# Shaping a minibinder for dihydroneopterin aldolase

A tyrosine in a loop, its broad ring backed by a backbone open to hydrogen bonding, marked out this site on dihydroneopterin aldolase from unclassified Halobacteriales. None of the binders was made or tested: all structures and binding effects were computed.

The target, possibly one domain of the protein: MDPTDAQTACFEAGVKFGSLYHQFAGTPVSPESAPTLERAIEDAIENQPYCERVTVDILTDELRAAIDDTSAEYTELTGRFMAVELVVDHEGQTVVATMETVEGYPLMAVQSVEG

The 76-residue starting minibinder: GRPVHVSDRIMQTLRDAGARPLLRPDHLAFLIERGDRAHVYKAYAGEVAPFLVHNAVADEYMDLTDDEFIDLIRRL

Computed backbone of the complex, before any changes:
């Protein structure tokens, strides 16, 4: 059986999250650089096929807390420090997917599929 | 991963550029801000050249010598 358009669109959303994580995890980040880094991530992933919109929220209060526990001025960007919303349009299907930290784990989930 | 060897010359070039470097045994990550833009890179020990350098924003890889890497940083 062939996959549905909805199933394929959800797969594309998963691929975009994989790209985002592969390209940007481990990037040095501080509360001061967070807005500029958010824009860089959004622009990079929005340029990919079928990617309608990316919204990245780097959690600066979490960054400050992590940095204050060390002598460093910045830390590594990981999933715990960001919330992400992706919107993918593929073959008439619109998928909204999110990444948020749940119990210390960055959990990706499809929120809606319309089409 | 393979150990990466980042010279003092490269690290100084990053500092002079206003970079935020993170050096780990197997890679160097750094961010350089210019206005409202962030330049985000990771460098690994290369097989073809001394460094395999990833431009995170473009998702592109480059094989660079020490001098080429320094020239890259200075252009950012």
């Amino acid at each position: 059986m062939d996959p549905t358009d909805a199933q394929t669109a959800c797969f594309e959303a998963g691929v975009k999250f994989g790209s985002l994580y592969h390209q940007f995890a481990g990037t040095p980040v501080s509360p001061e650089s967070a807005p500029t880094l958010e824009r860089a991530i959004e622009d990079a992933i929005e340029n990919q096929p079928y990617c309608e919109r990316v919204t990245v929220d780097i959690l600066t209060d979490e960054l400050r807390a992590a940095i204050d526990d060390t002598s460093a001025e910045y830390t590594e960007l990981t999933g715990r420090f960001m919330a992400v919303e992706l919107v993918v349009d593929h073959e008439g299907q619109t998928v909204v997917a999110t990444m948020e930290t749940v119990e210390g784990y960055p959990l990706m989930a499809v929120q809606s599929v319309e089409g | 991963g393979r150990p990466v060897h980042v010279s003092d010359r490269i690290m100084q070039t990053l500092r002079d550029a206003g970079a935020r470097p993170l050096l780990r045994p197997d890679h160097l990550a750094f961010l350089i801000e210019r206005g409202d833009r962030a330049h985000v890179y990771k460098a690994y020990a290369g097989e073809v050249a001394p460094f395999l350098v990833h431009n995170a924003v473009a998702d592109e890889y480059m094989d660079l010598t020490d001098d080429e890497f320094i020239d890259l940083i200075r252009r950012l």

At the outset, the binder's first strand lay against that tyrosine, target Y74, while its other strands covered target H22 to P28 and the helix bearing S33, T36 and L37. Each trial made one swap in the current lead, initially this design.

## Trial 1: P21T

In the presence of P21T, predicted binding appeared unaffected, and the lead stood. Proline and threonine at this first-strand position both hydrogen-bonded to target Y74 through the backbone, so the contact did not seem to require either side chain.

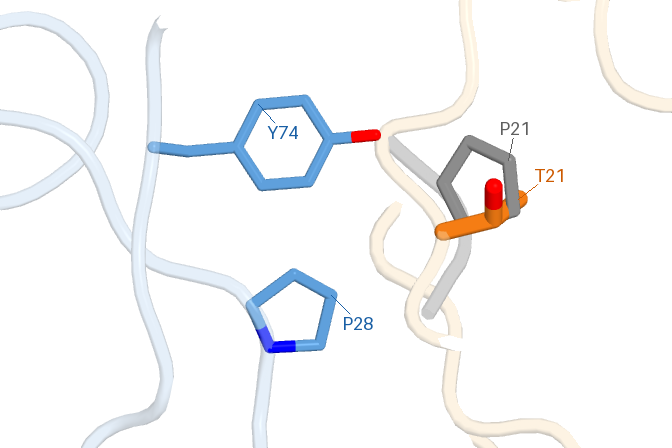
P21T beside target P28 and Y74, with the old side chain gray, the new one orange and target residues blue. Throughout, dashed lines are the polar contacts of just the one model drawn; a bond that most other predictions lack is treated as absent in the text.

## Trial 2: A29L

Carrying A29L, the modelled complex appeared far less stable, and the swap was dropped. The second-strand alanine had grazed target G26 and P28, whereas leucine pressed against G26. There was probably too little room for the extra bulk.

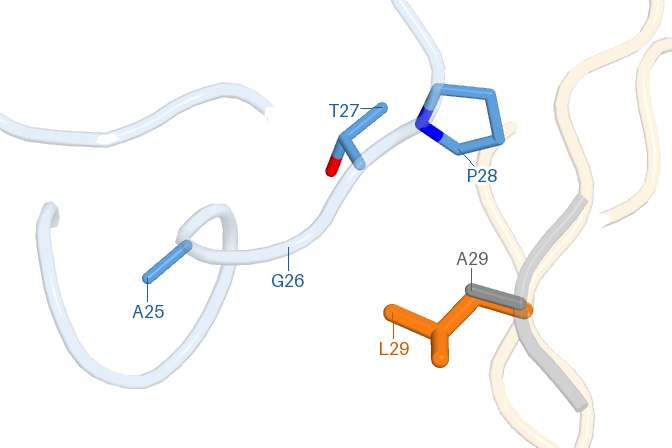
A29L with target A25, G26, T27 and P28.

## Trial 3: R37H

Here R37H kept predicted binding steady, leaving the lead unchanged. Arginine and histidine alike only brushed target T36 from the third strand, suggesting that arginine's reach and charge contributed little.

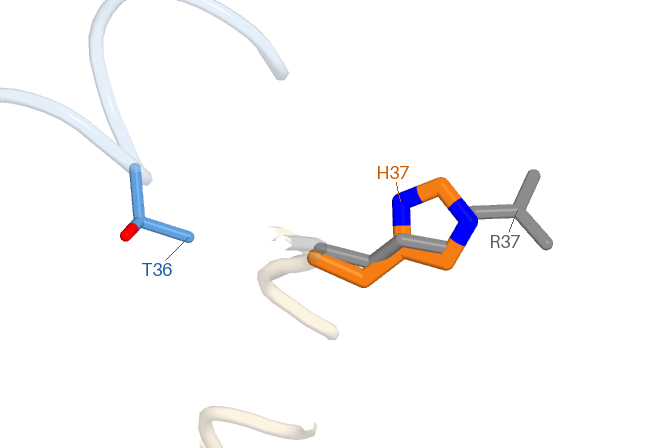
R37H near target T36.

## Trial 4: D59E

With D59E in place, predicted binding fell sharply, and aspartate stayed. It had rested against target Q23 from the fifth strand, but the glutamate variant could not be placed reliably. Since the charge was the same, the extra methylene may have spoiled a close fit.

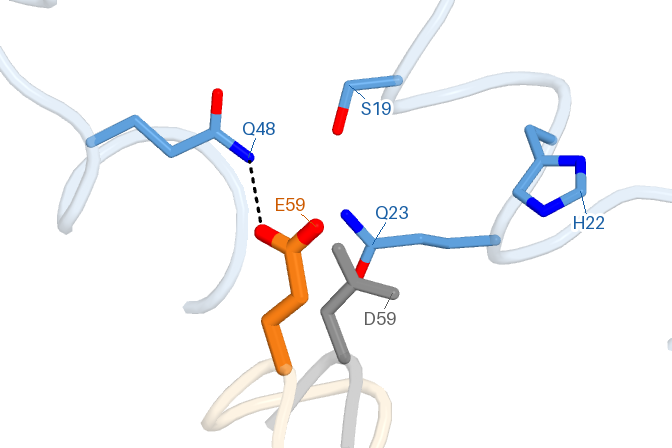
D59E with target S19, H22, Q23 and Q48.

## Trial 5: L31F

The predicted affinity of the L31F variant came out about even with the current lead, which was retained. On the second strand, leucine had touched target L37, and phenylalanine also reached T27 and S33. However, binder E33 lost target S33 and binder A38 lost target T36, perhaps cancelling the gain.

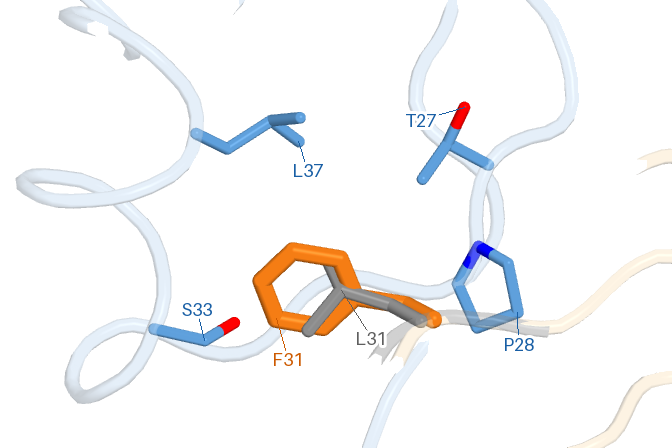
L31F among target T27, P28, S33 and L37.

## Trial 6: E33Q

The model suggested that E33Q left affinity roughly where it was, so it was not adopted. The second-strand glutamate had lain against target S33 and T36; glutamine contacted just T36, adding a hydrogen bond. Binder R20 also gained a salt bridge to target E73, without evident net benefit.

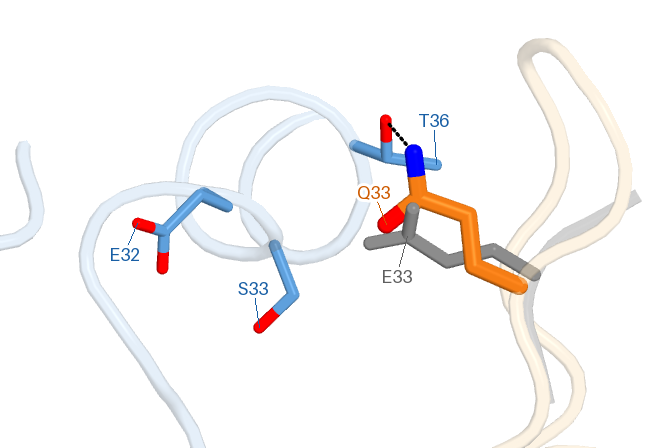
E33Q beside target E32, S33 and T36.

## Trial 7: F30H

In the presence of F30H, predicted binding appeared greatly diminished, and the swap was discarded. The second-strand phenylalanine had only skimmed target P28, yet with histidine no dependable binding arrangement emerged. So faint a contact did not explain the loss; the hydrophobic ring may have supported the binder's own fold.

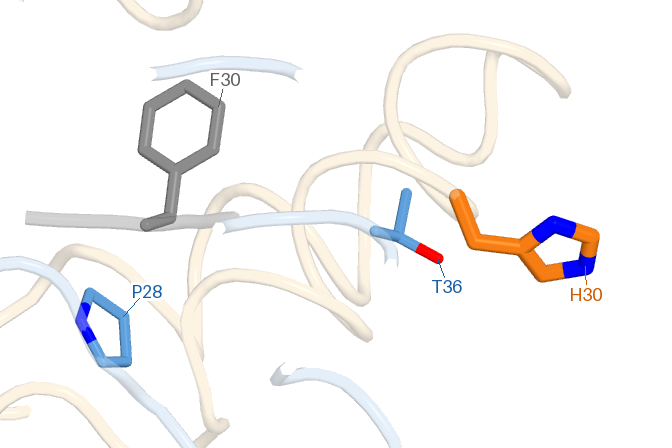
F30H near target P28 and T36, with the variant overlaid on the earlier design's pose.

## Trial 8: R20M

Carrying R20M, the modelled complex appeared more stable, and this variant became the current lead. The first-strand arginine had leaned on target Y74. Methionine kept that contact and added P28 and V29. Flexible and uncharged, it plausibly suited this patch of rings and nonpolar carbon better than a charged side chain did.

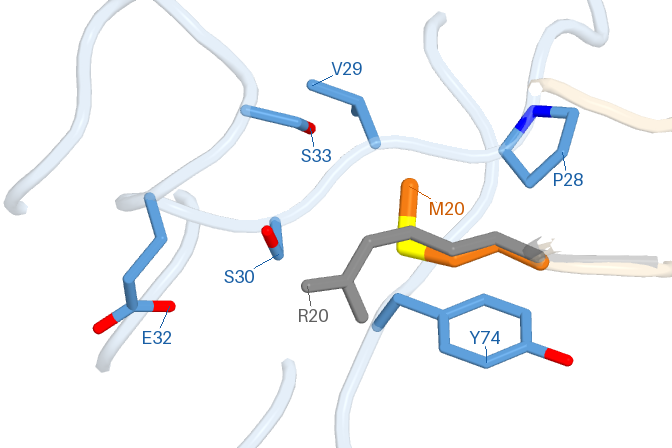
R20M with target P28, V29, S30, E32, S33 and Y74.

## Trial 9: A56N

Here A56N lowered predicted binding steeply and was rejected. The loop alanine had made a backbone hydrogen bond to target Q23 and nestled against F24, while asparagine held no lasting contact. The binder shifted, separating its M20 from target V29 and its H54 from target Q23. The larger, polar side chain probably did not fit.

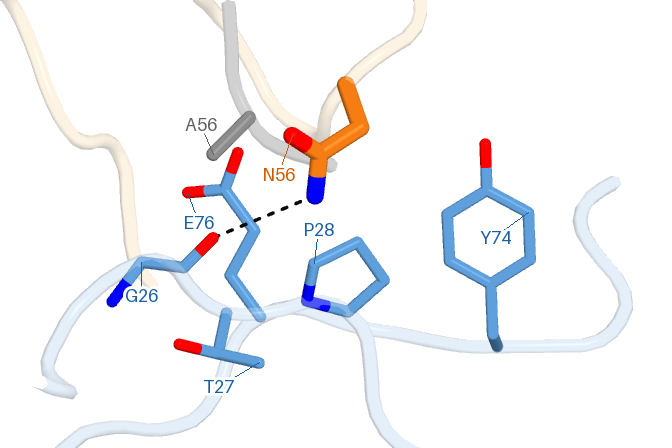
A56N with target G26, T27, P28, Y74 and E76, showing the old binder overlaid on the new pose.

## Trial 10: P21T

With P21T in place, now alongside M20, predicted binding rose, and the lead took on both swaps. The backbone hydrogen bond to target Y74 persisted, and binder V40 gained contact with target F24. Because the same swap had been neutral beside R20, its value seemed to depend on its neighbor. Removing proline's constraint may have let the strand settle once methionine was present.

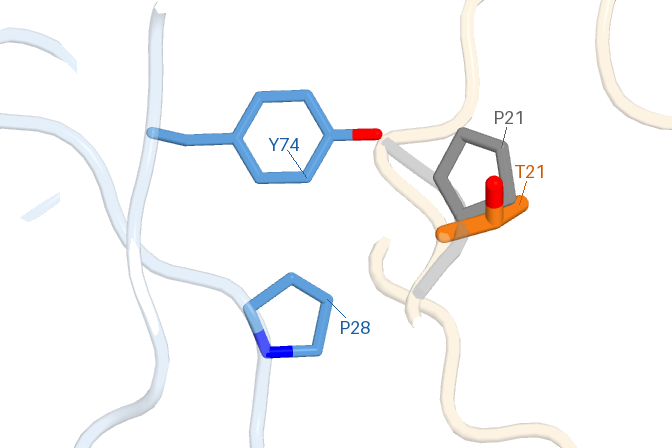
P21T beside target P28 and Y74.

## Trial 11: R37I

The predicted affinity of the R37I variant came out far behind the current lead, so arginine remained. Its touch on target T36 had been slight, yet isoleucine left the binder's placement uncertain. The contacts gave no explanation, though histidine's earlier tolerance hinted that this position preferred a polar side chain.

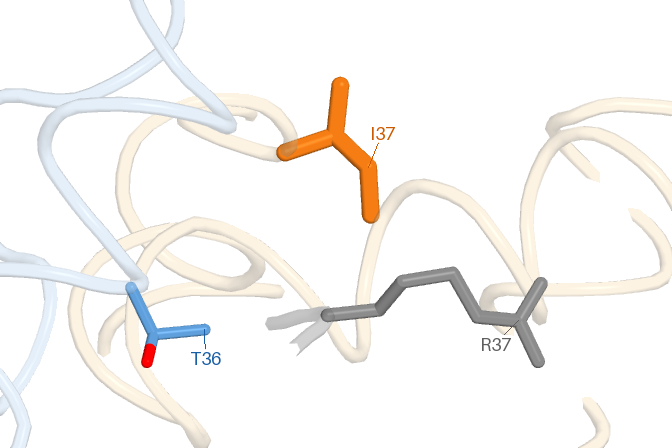
R37I near target T36, with the variant superimposed on the earlier design's pose.

## Trial 12: K42M

The model suggested that K42M left affinity much lower than before, and it was set aside. The third-strand lysine had hydrogen-bonded to the backbone of target A25. Methionine merely rested on G26, and binder L31 lost a contact it had acquired with target T27. Methionine has similar reach but no amino group, so the missing bond was the likely cost.

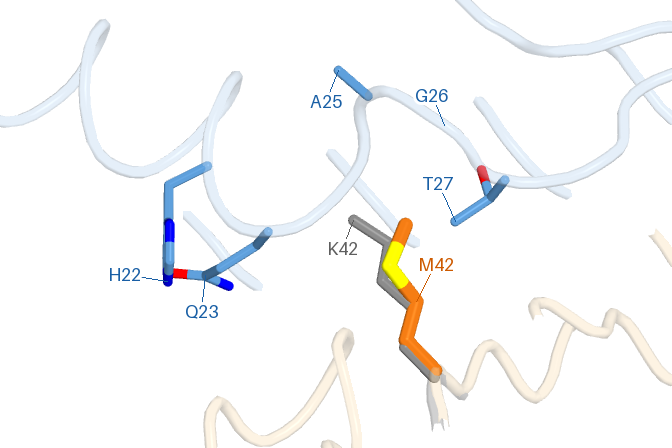
K42M with target H22, Q23, A25, G26 and T27.

## Trial 13: L31R

In the presence of L31R, predicted binding appeared severely diminished, and leucine was kept. It had sat against target T27 and L37. Arginine touched P28, S33 and L37, hydrogen-bonding to the P28 and S33 backbones and the S33 side chain. Meanwhile, binder E33 lost target S33 and binder V40 lost target F24. With phenylalanine tolerated here, burying a charge seemed a likelier problem than size.

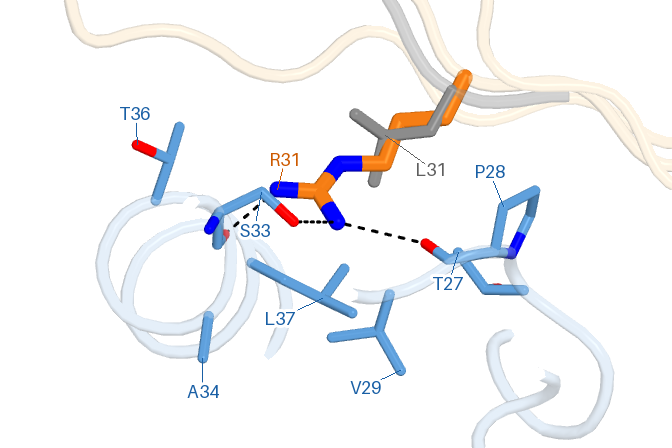
L31R among target T27, P28, V29, S33, A34, T36 and L37.

## Trial 14: G35S

Carrying G35S, the modelled complex appeared much less stable, and the lead stood. The loop glycine had scarcely met target T36, but the serine variant found no convincing position on the target. The turn may have needed backbone angles that glycine adopts most easily.

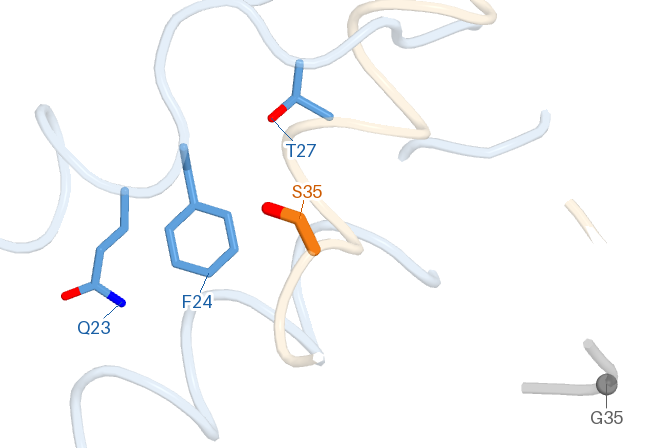
G35S with target Q23, F24 and T27, showing the variant laid over the earlier design's pose.

## Trial 15: D36F

Here D36F lowered predicted binding heavily and went no further. The loop aspartate had lightly touched target T36 and R39; with phenylalanine, the model could not dock the binder reliably. A bulky ring may have upset the turn or removed a mild attraction to R39.

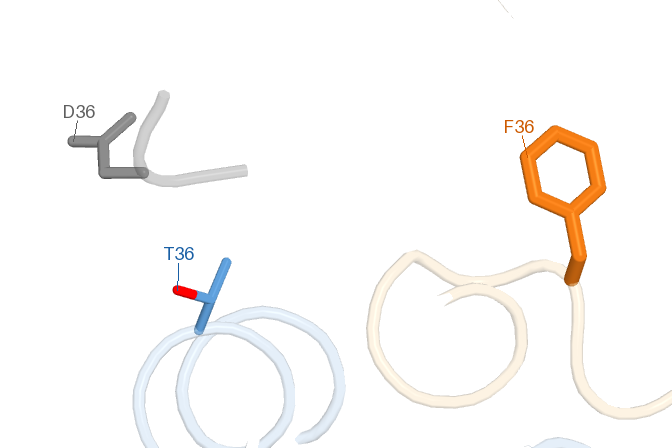
D36F near target T36, with the variant overlaid on the earlier design's pose.

## Trial 16: V57R

With V57R in place, predicted binding stayed about level, and valine was retained. It had contacted target F24 from a loop, whereas arginine reached A40 and formed a salt bridge with D43. The ion pair apparently just repaid the lost hydrophobic contact.

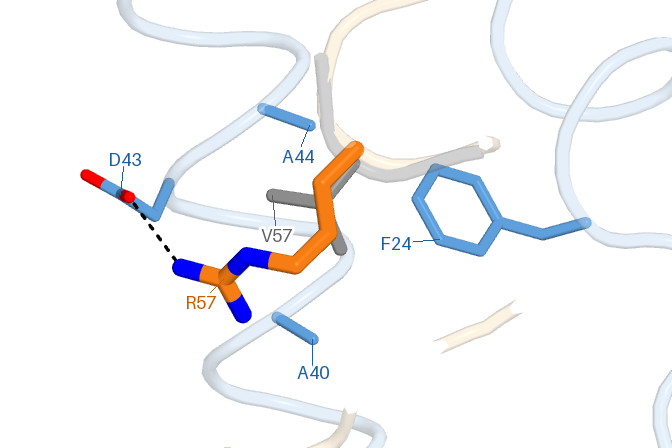
V57R with target F24, A40, D43 and A44.

## Trial 17: A56G

The predicted affinity of the A56G variant came out far behind the current lead, which stayed. Alanine had fitted against target Q23 and F24, with its backbone bonded to Q23; glycine only grazed D43 and N47. Binder K42 gained a hydrogen bond to the target H22 backbone, but binder L31 lost target T27. Since asparagine also fared badly, this loop seemed to need a side chain of about alanine's size.

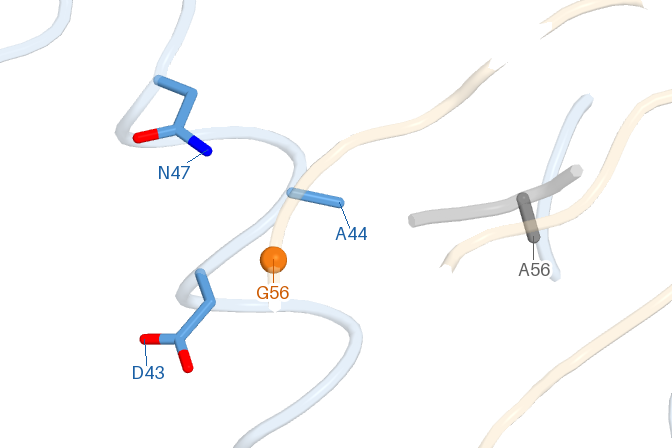
A56G near target D43, A44 and N47, with the old binder superimposed on the new pose.

## Trial 18: R37Q

The model suggested that R37Q left affinity essentially where it was, and the lead did not change. Glutamine, like arginine, only brushed target T36. That fitted a position accepting various polar residues, though not the branched, nonpolar isoleucine.

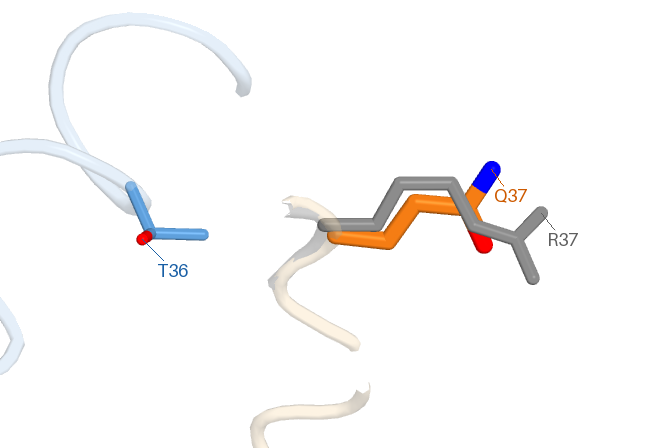
R37Q near target T36.

## The final design and what this target wants

The best design carried R20M and P21T. Its interface was modelled with confidence, and its predicted binding was far better than at the start.

Its sequence: GRPVHVSDRIMQTLRDAGAMTLLRPDHLAFLIERGDRAHVYKAYAGEVAPFLVHNAVADEYMDLTDDEFIDLIRRL

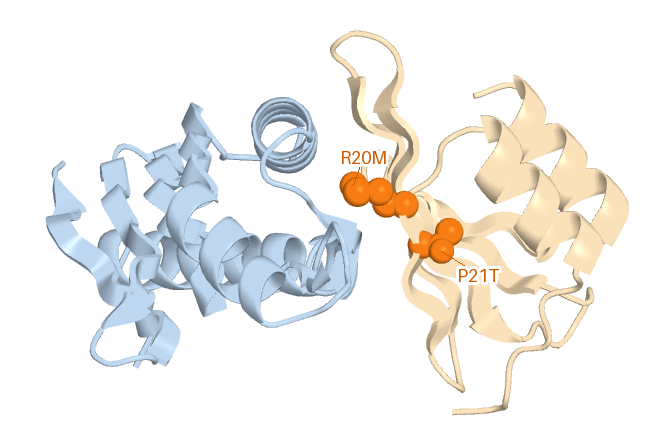
The whole final complex, with the target pale blue, the binder pale orange and side chains differing from the start as orange spheres.

The predictions favored a flexible, nonpolar side chain at binder position 20, against target P28, V29 and Y74, with threonine beside it keeping the backbone bond to Y74. They favored a hydrophobic residue at binder 31 against target L37, lysine at 42 for the target A25 backbone, and alanine at 56 and the short aspartate at 59 around target Q23 and F24. Binder L22, R24 and Y61 also held the interface, through contact with target P28, Y74 and E76, a salt bridge to E76 and a hydrogen bond to H22 respectively, but were never varied.

On the binder, the predictions argued against bulk at 29, a charge at 31 and isoleucine at 37, and for preserving F30, G35 and D36 despite their faint contacts. Extra hydrogen bonds or salt bridges did not by themselves improve predicted binding; the favored swaps added nonpolar contact while leaving the existing fit intact.